Mutating a minibinder against a DUF4440 domain protein

The target is a DUF4440 domain-containing protein from Alphaproteobacteria.

Target sequence: MIVEEIHKVLEAKADALRRRSAEDMATLLHPDFVYVNAGGIKLDKAAYIDVGCISGKLIFRRQEVSELEVRQFDHVAVATMLLNDQFFSQLEGREVSGTYRSLCVFSKKDGRWRWIAGQTMRAPLP

Starting binder sequence: GDDDAFLIAELFDVAFTFFYRTEAGELTEEEEELYREAFRVLAKKLIARGYDDAVRAVAELGYPN

Co-folded model of the target and the binder:
């Protein structure tokens, strides 16, 4: 079903981050990918891959998805979720564990879902 | 094409940001109105392109409309 298809893409993304695989991440991202990180900074495809896979600015240990909800509109899938992340932050010089709200939008082309747009925010306390 | 996907992404991005930042008390009244206006513009464009279901889905999730 669509939720399982999108969940597989999100698992591949988390795995690419953990392994720091720029190549695998590039296959998951749309060429015109746009992203806004938890600090409000806009990243394009190259910048996203650099931060998460290449430069060591963030070194992901774990990204777990929960509360996944997916809606499909033709060839477009909109997913919202809770992310439980653990990573080393070069800027902060320490391990960071955090819970985040994330919006991810995917476009299906040639039978494949690619991540086209994303936004992540720190989860507000209840 | 991809134009539709990006427009849908903008609609949900505006709604997602508005909902969670409003709950956190992070927006002024002026900023809230800017998000509401941005949403109205995007919704009109999407309805004209046959994506009224996407606009309704945002309303069902409690985002602005």
């Amino acid at each position: 079903m669509i939720v399982e298809e999108i969940h597989k893409v999100l698992e591949a993304k988390a795995d690419a981050l953990r392994r720091r695989s720029a190549e695998d991440m590039a296959t998951l991202l749309h060429p015109d990918f746009v992203y806004v990180n938890a600090g409000g900074i806009k990243l394009d495809k190259a910048a996203y891959i650099d931060v998460g896979c290449i430069s060591g600015k963030l070194i992901f240990r774990r990204q777990e998805v929960s509360e996944l909800e997916v809606r499909q509109f033709d060839h477009v899938a909109v997913a919202t979720m809770l992310l439980n992340d653990q990573f080393f932050s070069q800027l902060e010089g320490r391990e960071v564990s955090g819970t985040y709200r994330s919006l991810c939008v995917f476009s299906k082309k040639d039978g494949r879902w690619r991540w086209i747009a994303g936004q992540t925010m720190r989860a507000p306390l209840p | 094409g991809d134009d539709d996907a990006f427009l849908i992404a903008e609609l949900f991005d505006v709604a997602f940001t508005f909902f969670y930042r409003t709950e956190a008390g992070e927006l002024t009244e002026e900023e809230e109105e800017l998000y509401r206006e941005a949403f109205r513009v995007l919704a009109k464009k999407l309805i004209a392109r046959g994506y009224d279901d996407a606009v309704r889905a945002v309303a069902e999730l409690g985002y602005p409309n």

All structures and effects here are computed rather than measured, with each outcome resting on how a structure prediction model rates the interface.

The binder's Tyr51, in a loop, rests against the target's Phe73 and hydrogen-bonds to its Asp74. What happens when Tyr51Met replaces the ring with a flexible chain? The mutation is expected to reduce affinity, so the starting design remains the current lead. Methionine only grazes Phe73 and makes no bond to Asp74, which suggests that a hydrophobic chain alone cannot stand in for tyrosine here.

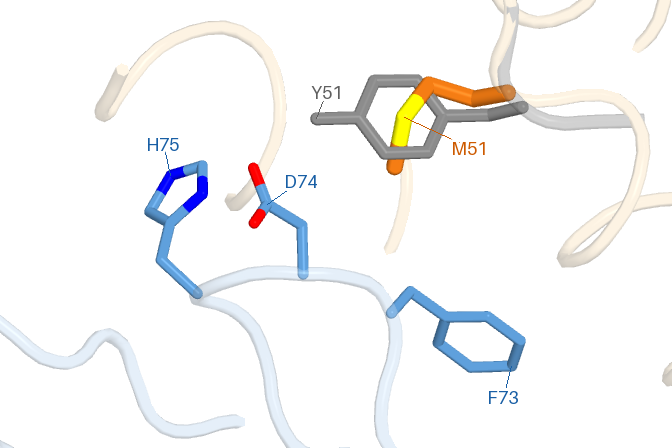
Tyr51Met is shown with the old side chain in gray, the new one in orange, and the target's Phe73, Asp74 and His75 in blue. Each close-up shows one of several predicted models, with close polar atoms joined by dashes; the discussion ignores those that don't recur across predictions.

On the binder's first helix, Phe6 lies against the target's His30, Asp32 and Ile116. Does adding a hydroxyl through Phe6Tyr matter? The change is predicted to be harmless, but offers no advantage and is not kept. Tyrosine still touches Asp32 and Ile116 and hydrogen-bonds to the Asp32 backbone, a gain that may be offset by lost packing against His30.

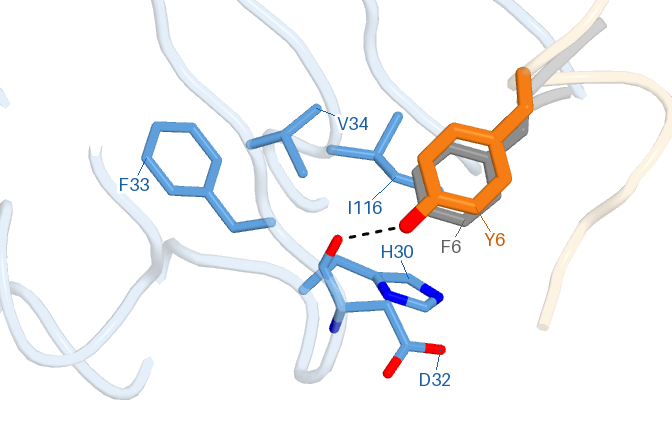
Phe6Tyr is shown with the target's His30, Asp32, Val34 and Ile116.

Further along that helix, Ala9 meets the target's Val105. How does a larger hydrophobic residue fare in Ala9Leu? It is predicted to be harmful, and alanine stays. Leucine reaches the target's Leu103 and Ala117 as well as Val105, but the binder's Asp2 and Phe6 lose their packing against the target's His30. The extra bulk probably shifts a closely seated helix, so more local contact need not mean a better fit.

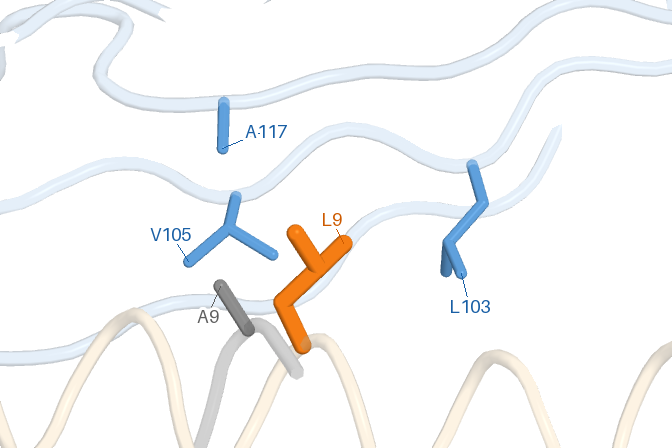
Ala9Leu appears beside the target's Leu103, Val105 and Ala117.

Return to the binder's Tyr51, with its ring on the target's Phe73 and its hydrogen bond to Asp74. What if Tyr51Phe removes only the hydroxyl? Predicted affinity is about the same, and the current lead stands. Phenylalanine touches both target residues without the bond. Set beside the methionine result, this points to the aromatic ring as the feature that counts.

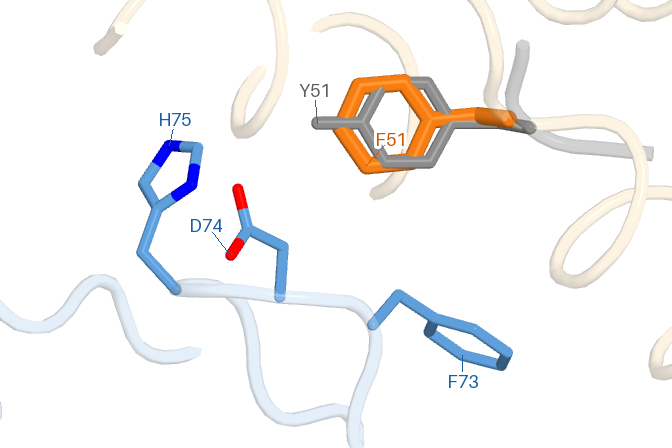
Tyr51Phe is drawn with the target's Phe73, Asp74 and His75.

Asp13, midway along the binder's first helix, hydrogen-bonds to the target's Gln119. What follows from Asp13Ser, which makes it smaller and uncharged? This mutation is expected to enhance affinity, and it joins the current lead. Serine keeps the bond, while the binder's Ala5, Phe12 and Arg21 gain contacts with the target's Val76, Arg71 and Met121, respectively. A plausible reason is that a hydroxyl costs less to bury than a carboxylate on this largely hydrophobic surface.

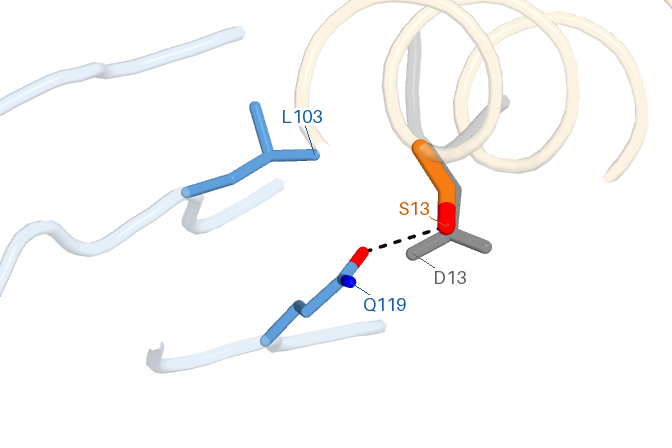
Asp13Ser is shown near the target's Leu103 and Gln119.

Next door, the binder's Phe12 now sits among the target's Arg71, Phe73, Val78 and Leu103. How does this site respond to the broader ring of Phe12Trp? The swap is predicted to be harmless, and phenylalanine is retained. Tryptophan touches the same residues, while the binder's Ile8 loses contact with Phe73. The site seems to accommodate a larger ring without rewarding it.

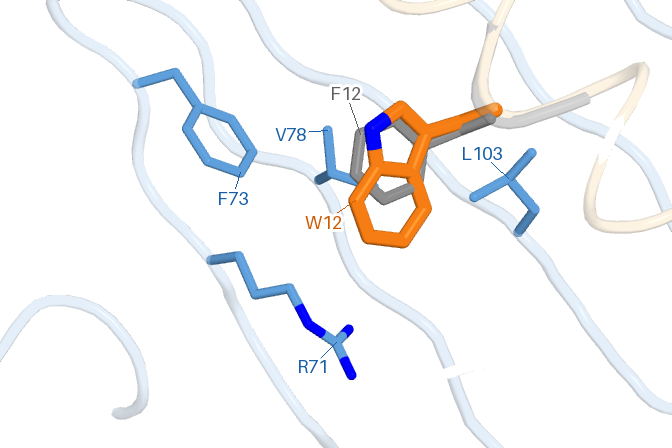
Phe12Trp appears among the target's Arg71, Phe73, Val78 and Leu103.

Ala48, on the binder's second helix, has no consistent contact with the target. Does a negative charge there, through Ala48Glu, make a difference? No real change in affinity is expected, and the mutation is left behind. Glutamate finds no lasting partner on the target either, which probably accounts for the indifference.

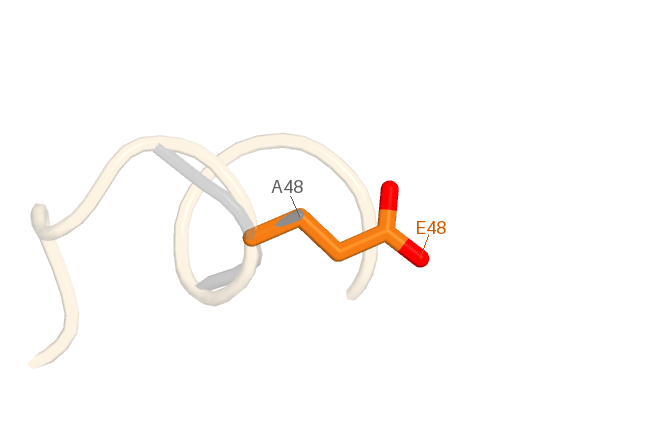
Ala48Glu is shown with no target residue close enough to draw.

At the binder's N-terminus, Gly1 hydrogen-bonds through its backbone to the target's His75. What does it mean to give it a side chain with Gly1Ser? This round is predicted to be neutral, so glycine stays. Serine makes the same backbone bond, an interaction that presumably depends little on the side chain.

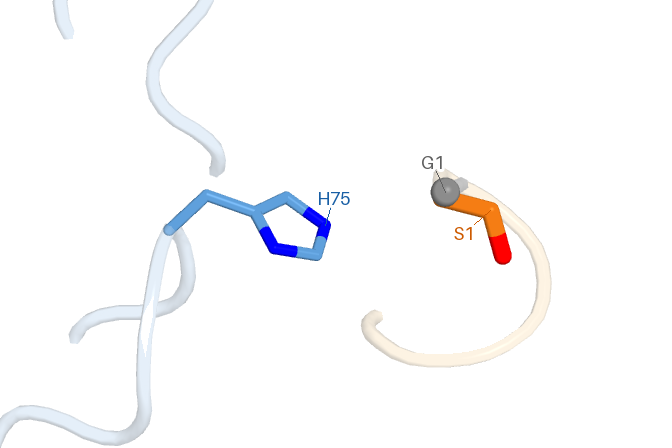
Gly1Ser is drawn beside the target's His75.

On the binder's third helix, Leu61 only brushes the target's Arg71 in the current lead. Where does an aromatic replacement, Leu61Phe, leave the design? Modelled affinity hardly moves, and leucine is kept. The ring settles against the target's Thr80, apparently exchanging one peripheral contact for another of similar worth.

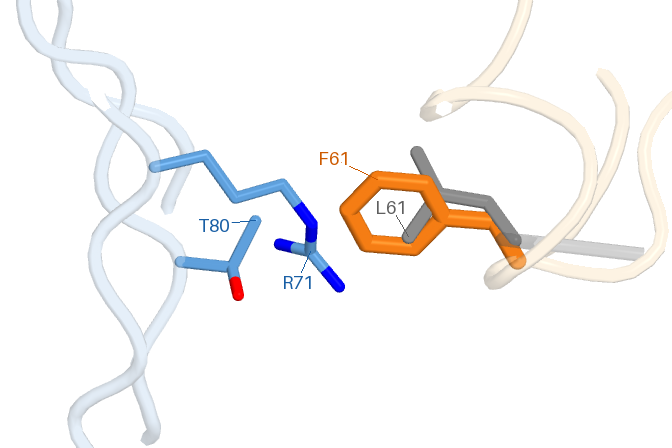
Leu61Phe is shown with the target's Arg71 and Thr80.

Asp2 opens the binder's first helix, leaning on the target's His30 and hydrogen-bonding to it. How does aspartate to serine play out here, as Asp2Ser? It is predicted to be harmless but no better, and is not adopted. Serine preserves the hydrogen bond without the packing, and the binder's Ala5 picks up the target's Ile116. The charge at this position appears dispensable.

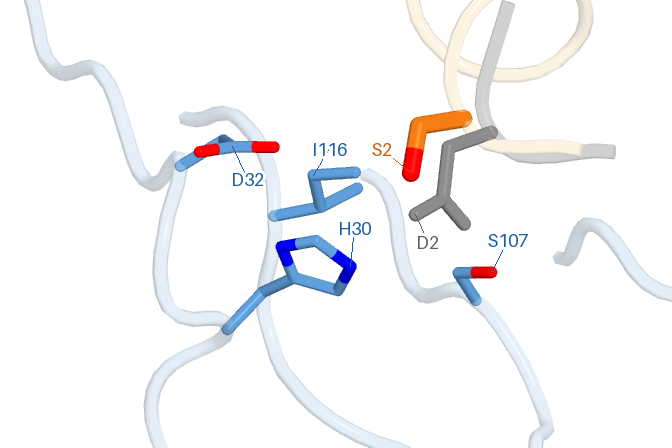
Asp2Ser appears with the target's His30, Asp32, Ser107 and Ile116.

Its neighbor on the binder, Asp3, makes no sustained contact with the target. What comes of lengthening it by one carbon in Asp3Glu? The mutation is predicted to be helpful and is carried forward alongside Asp13Ser. Glutamate also stays clear of the target, but nearby contacts rearrange: the binder's Asp2 moves its hydrogen bond from the target's His30 to His75, Gly1 releases His75, and the binder's Ala5 meets the target's Ile116. Glutamate favors helices more than aspartate does and may steady this end, though the contacts do not establish the cause.

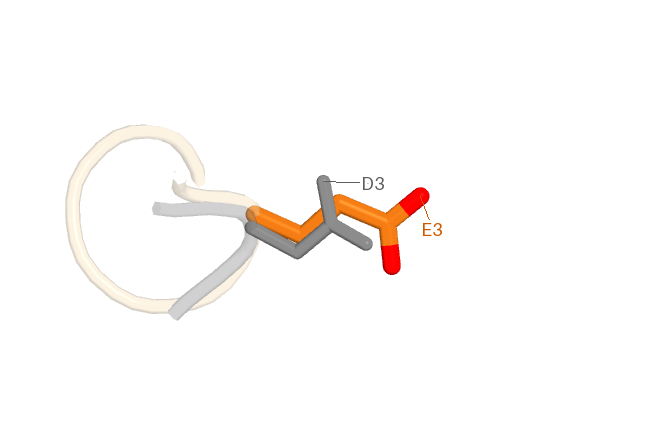
Asp3Glu is shown without target residues, as none lies near enough.

Val58, in the binder's third helix, likewise has no regular partner on the target. What is the effect of trimming it with Val58Ala? The smaller residue is expected to enhance affinity, and the current lead becomes Asp3Glu/Asp13Ser/Val58Ala. Alanine does not engage the target either. Elsewhere the binder's Phe12 regains a contact with the target's Arg71 that lapsed in the previous round, while other contacts drop away. The helices may settle together differently, but the contacts offer no clear explanation.

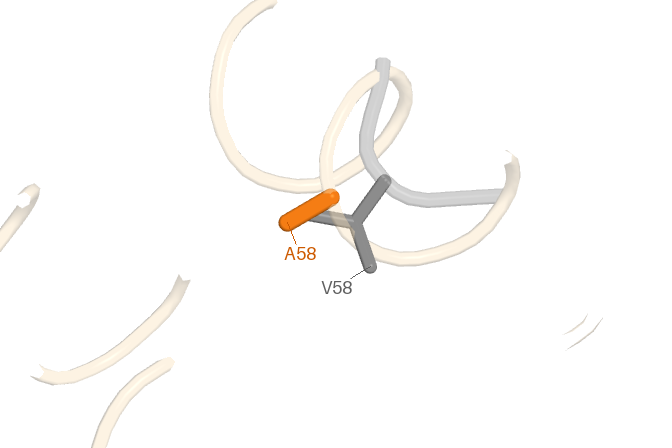
Val58Ala appears with no target residue within drawing range.

Back on the binder's first helix, Phe16 covers the target's Thr80, Arg101, Ser102, Leu103 and Met121. How does the smaller, polar ring of Phe16His compare? Affinity is expected to hold about steady, and phenylalanine remains. Histidine gives up Thr80, keeps the rest and hydrogen-bonds to the target's Gln119, so a polar gain may be balancing some lost packing.

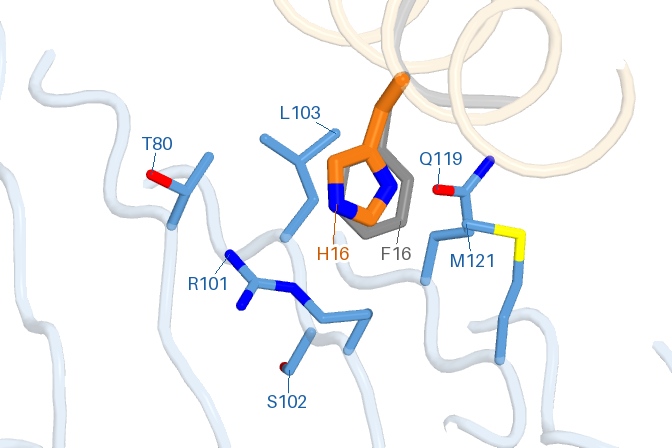
Phe16His is drawn with the target's Thr80, Arg101, Ser102, Leu103, Gln119 and Met121.

The binder's Ala54 faces the target's Phe73 from the third helix. What happens when Ala54Trp puts a large aromatic group there? The prediction is that it reduces affinity, so it is discarded. Tryptophan spreads over the target's Arg71, Gln72, Phe73, Val76, Ala77 and Val78, yet the binder's Phe12 and Tyr51 both lose Phe73. It probably crowds out aromatic contacts that are worth more than its own.

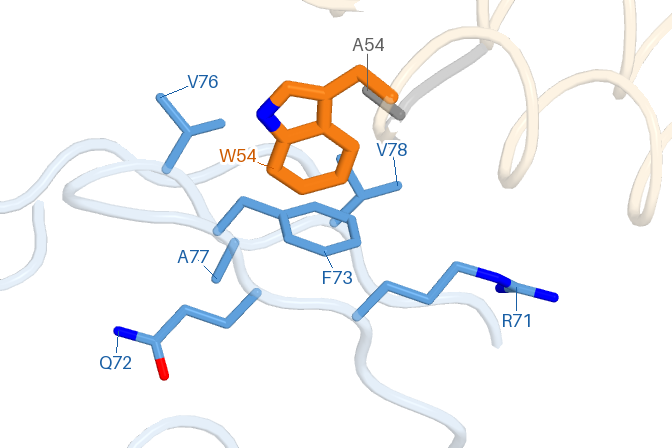
Ala54Trp is shown against the target's Arg71, Gln72, Phe73, Val76, Ala77 and Val78.

In the current lead, the binder's Asp2 touches the target's His30, hydrogen-bonds to His30 and Ser107, and sits near the like charge of the target's Asp32. How does a nonpolar substitute, Asp2Met, perform? It is predicted to be harmless, without displacing the current lead. Methionine lies along the target's His30, Ser107 and Ile116. Added packing and relief from repulsion may roughly repay the lost hydrogen bonds.

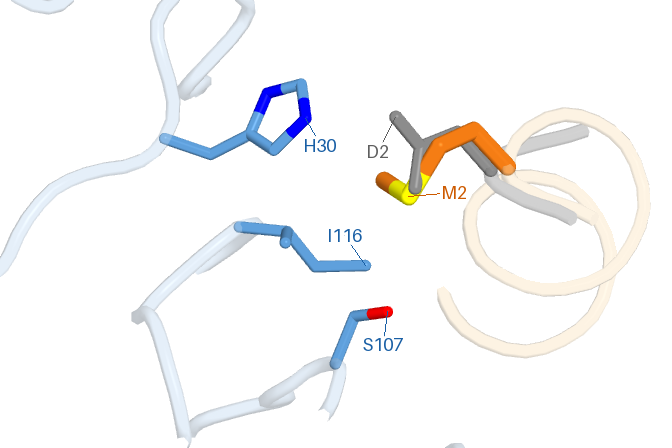
Asp2Met appears beside the target's His30, Ser107 and Ile116.

Consider again the binder's Ala9, still against the target's Val105. What does a small polar residue do there, in Ala9Ser? Predicted affinity is essentially unchanged, and alanine is retained. Serine holds the same contact with Val105. Together with the leucine result, this suggests that size matters more than polarity at this position.

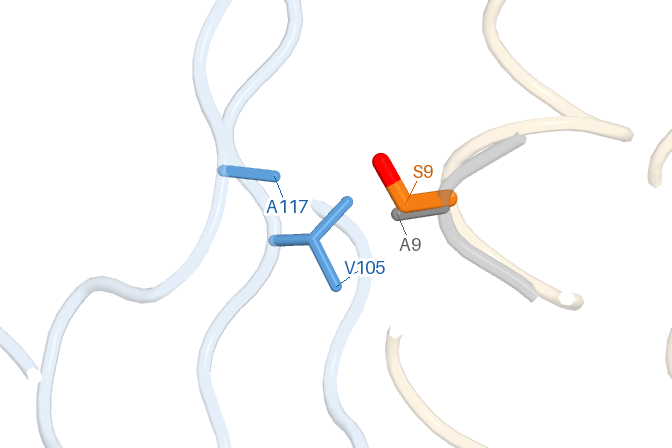
Ala9Ser is drawn with the target's Val105 and Ala117.

The best design overall is Asp3Glu/Asp13Ser/Val58Ala, a combination expected to enhance affinity greatly over the start, and its interface is modelled with confidence.

Final binder sequence: GDEDAFLIAELFSVAFTFFYRTEAGELTEEEEELYREAFRVLAKKLIARGYDDAVRAAAELGYPN

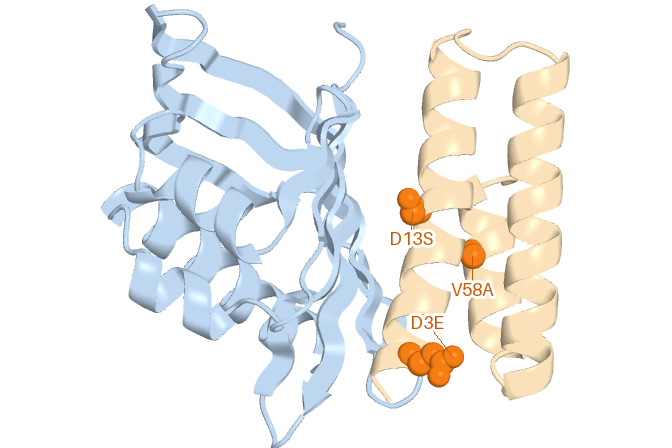
The final complex is shown with the target in pale blue, the binder in pale orange and the side chains of Asp3Glu/Asp13Ser/Val58Ala as orange spheres.

What, then, does this target want from a binder? The predictions favor a helix laid across its strands, with rings at binder positions 12 and 16 covering the area around the target's Leu103. Phenylalanine serves at both, with tryptophan tolerated at 12 and histidine at 16. Binder position 9 suits a small residue against the target's Val105, and position 13 does better with serine than aspartate as a partner for the target's Gln119. The binder's Thr17 also bonds to Gln119, and its Tyr20 meets the target's Arg101 and Met121, though neither position is varied here.

Around the target's Phe73, the predictions favor an aromatic ring at binder position 51 and alanine over tryptophan at 54. Away from direct contact they prefer glutamate at binder position 3 and alanine at 58, while positions 1, 2, 6, 48 and 61 accept the substitutions tried. The changes to avoid are losing the ring at 51 and adding bulk at 9 or 54, even when the larger side chain touches more of the target.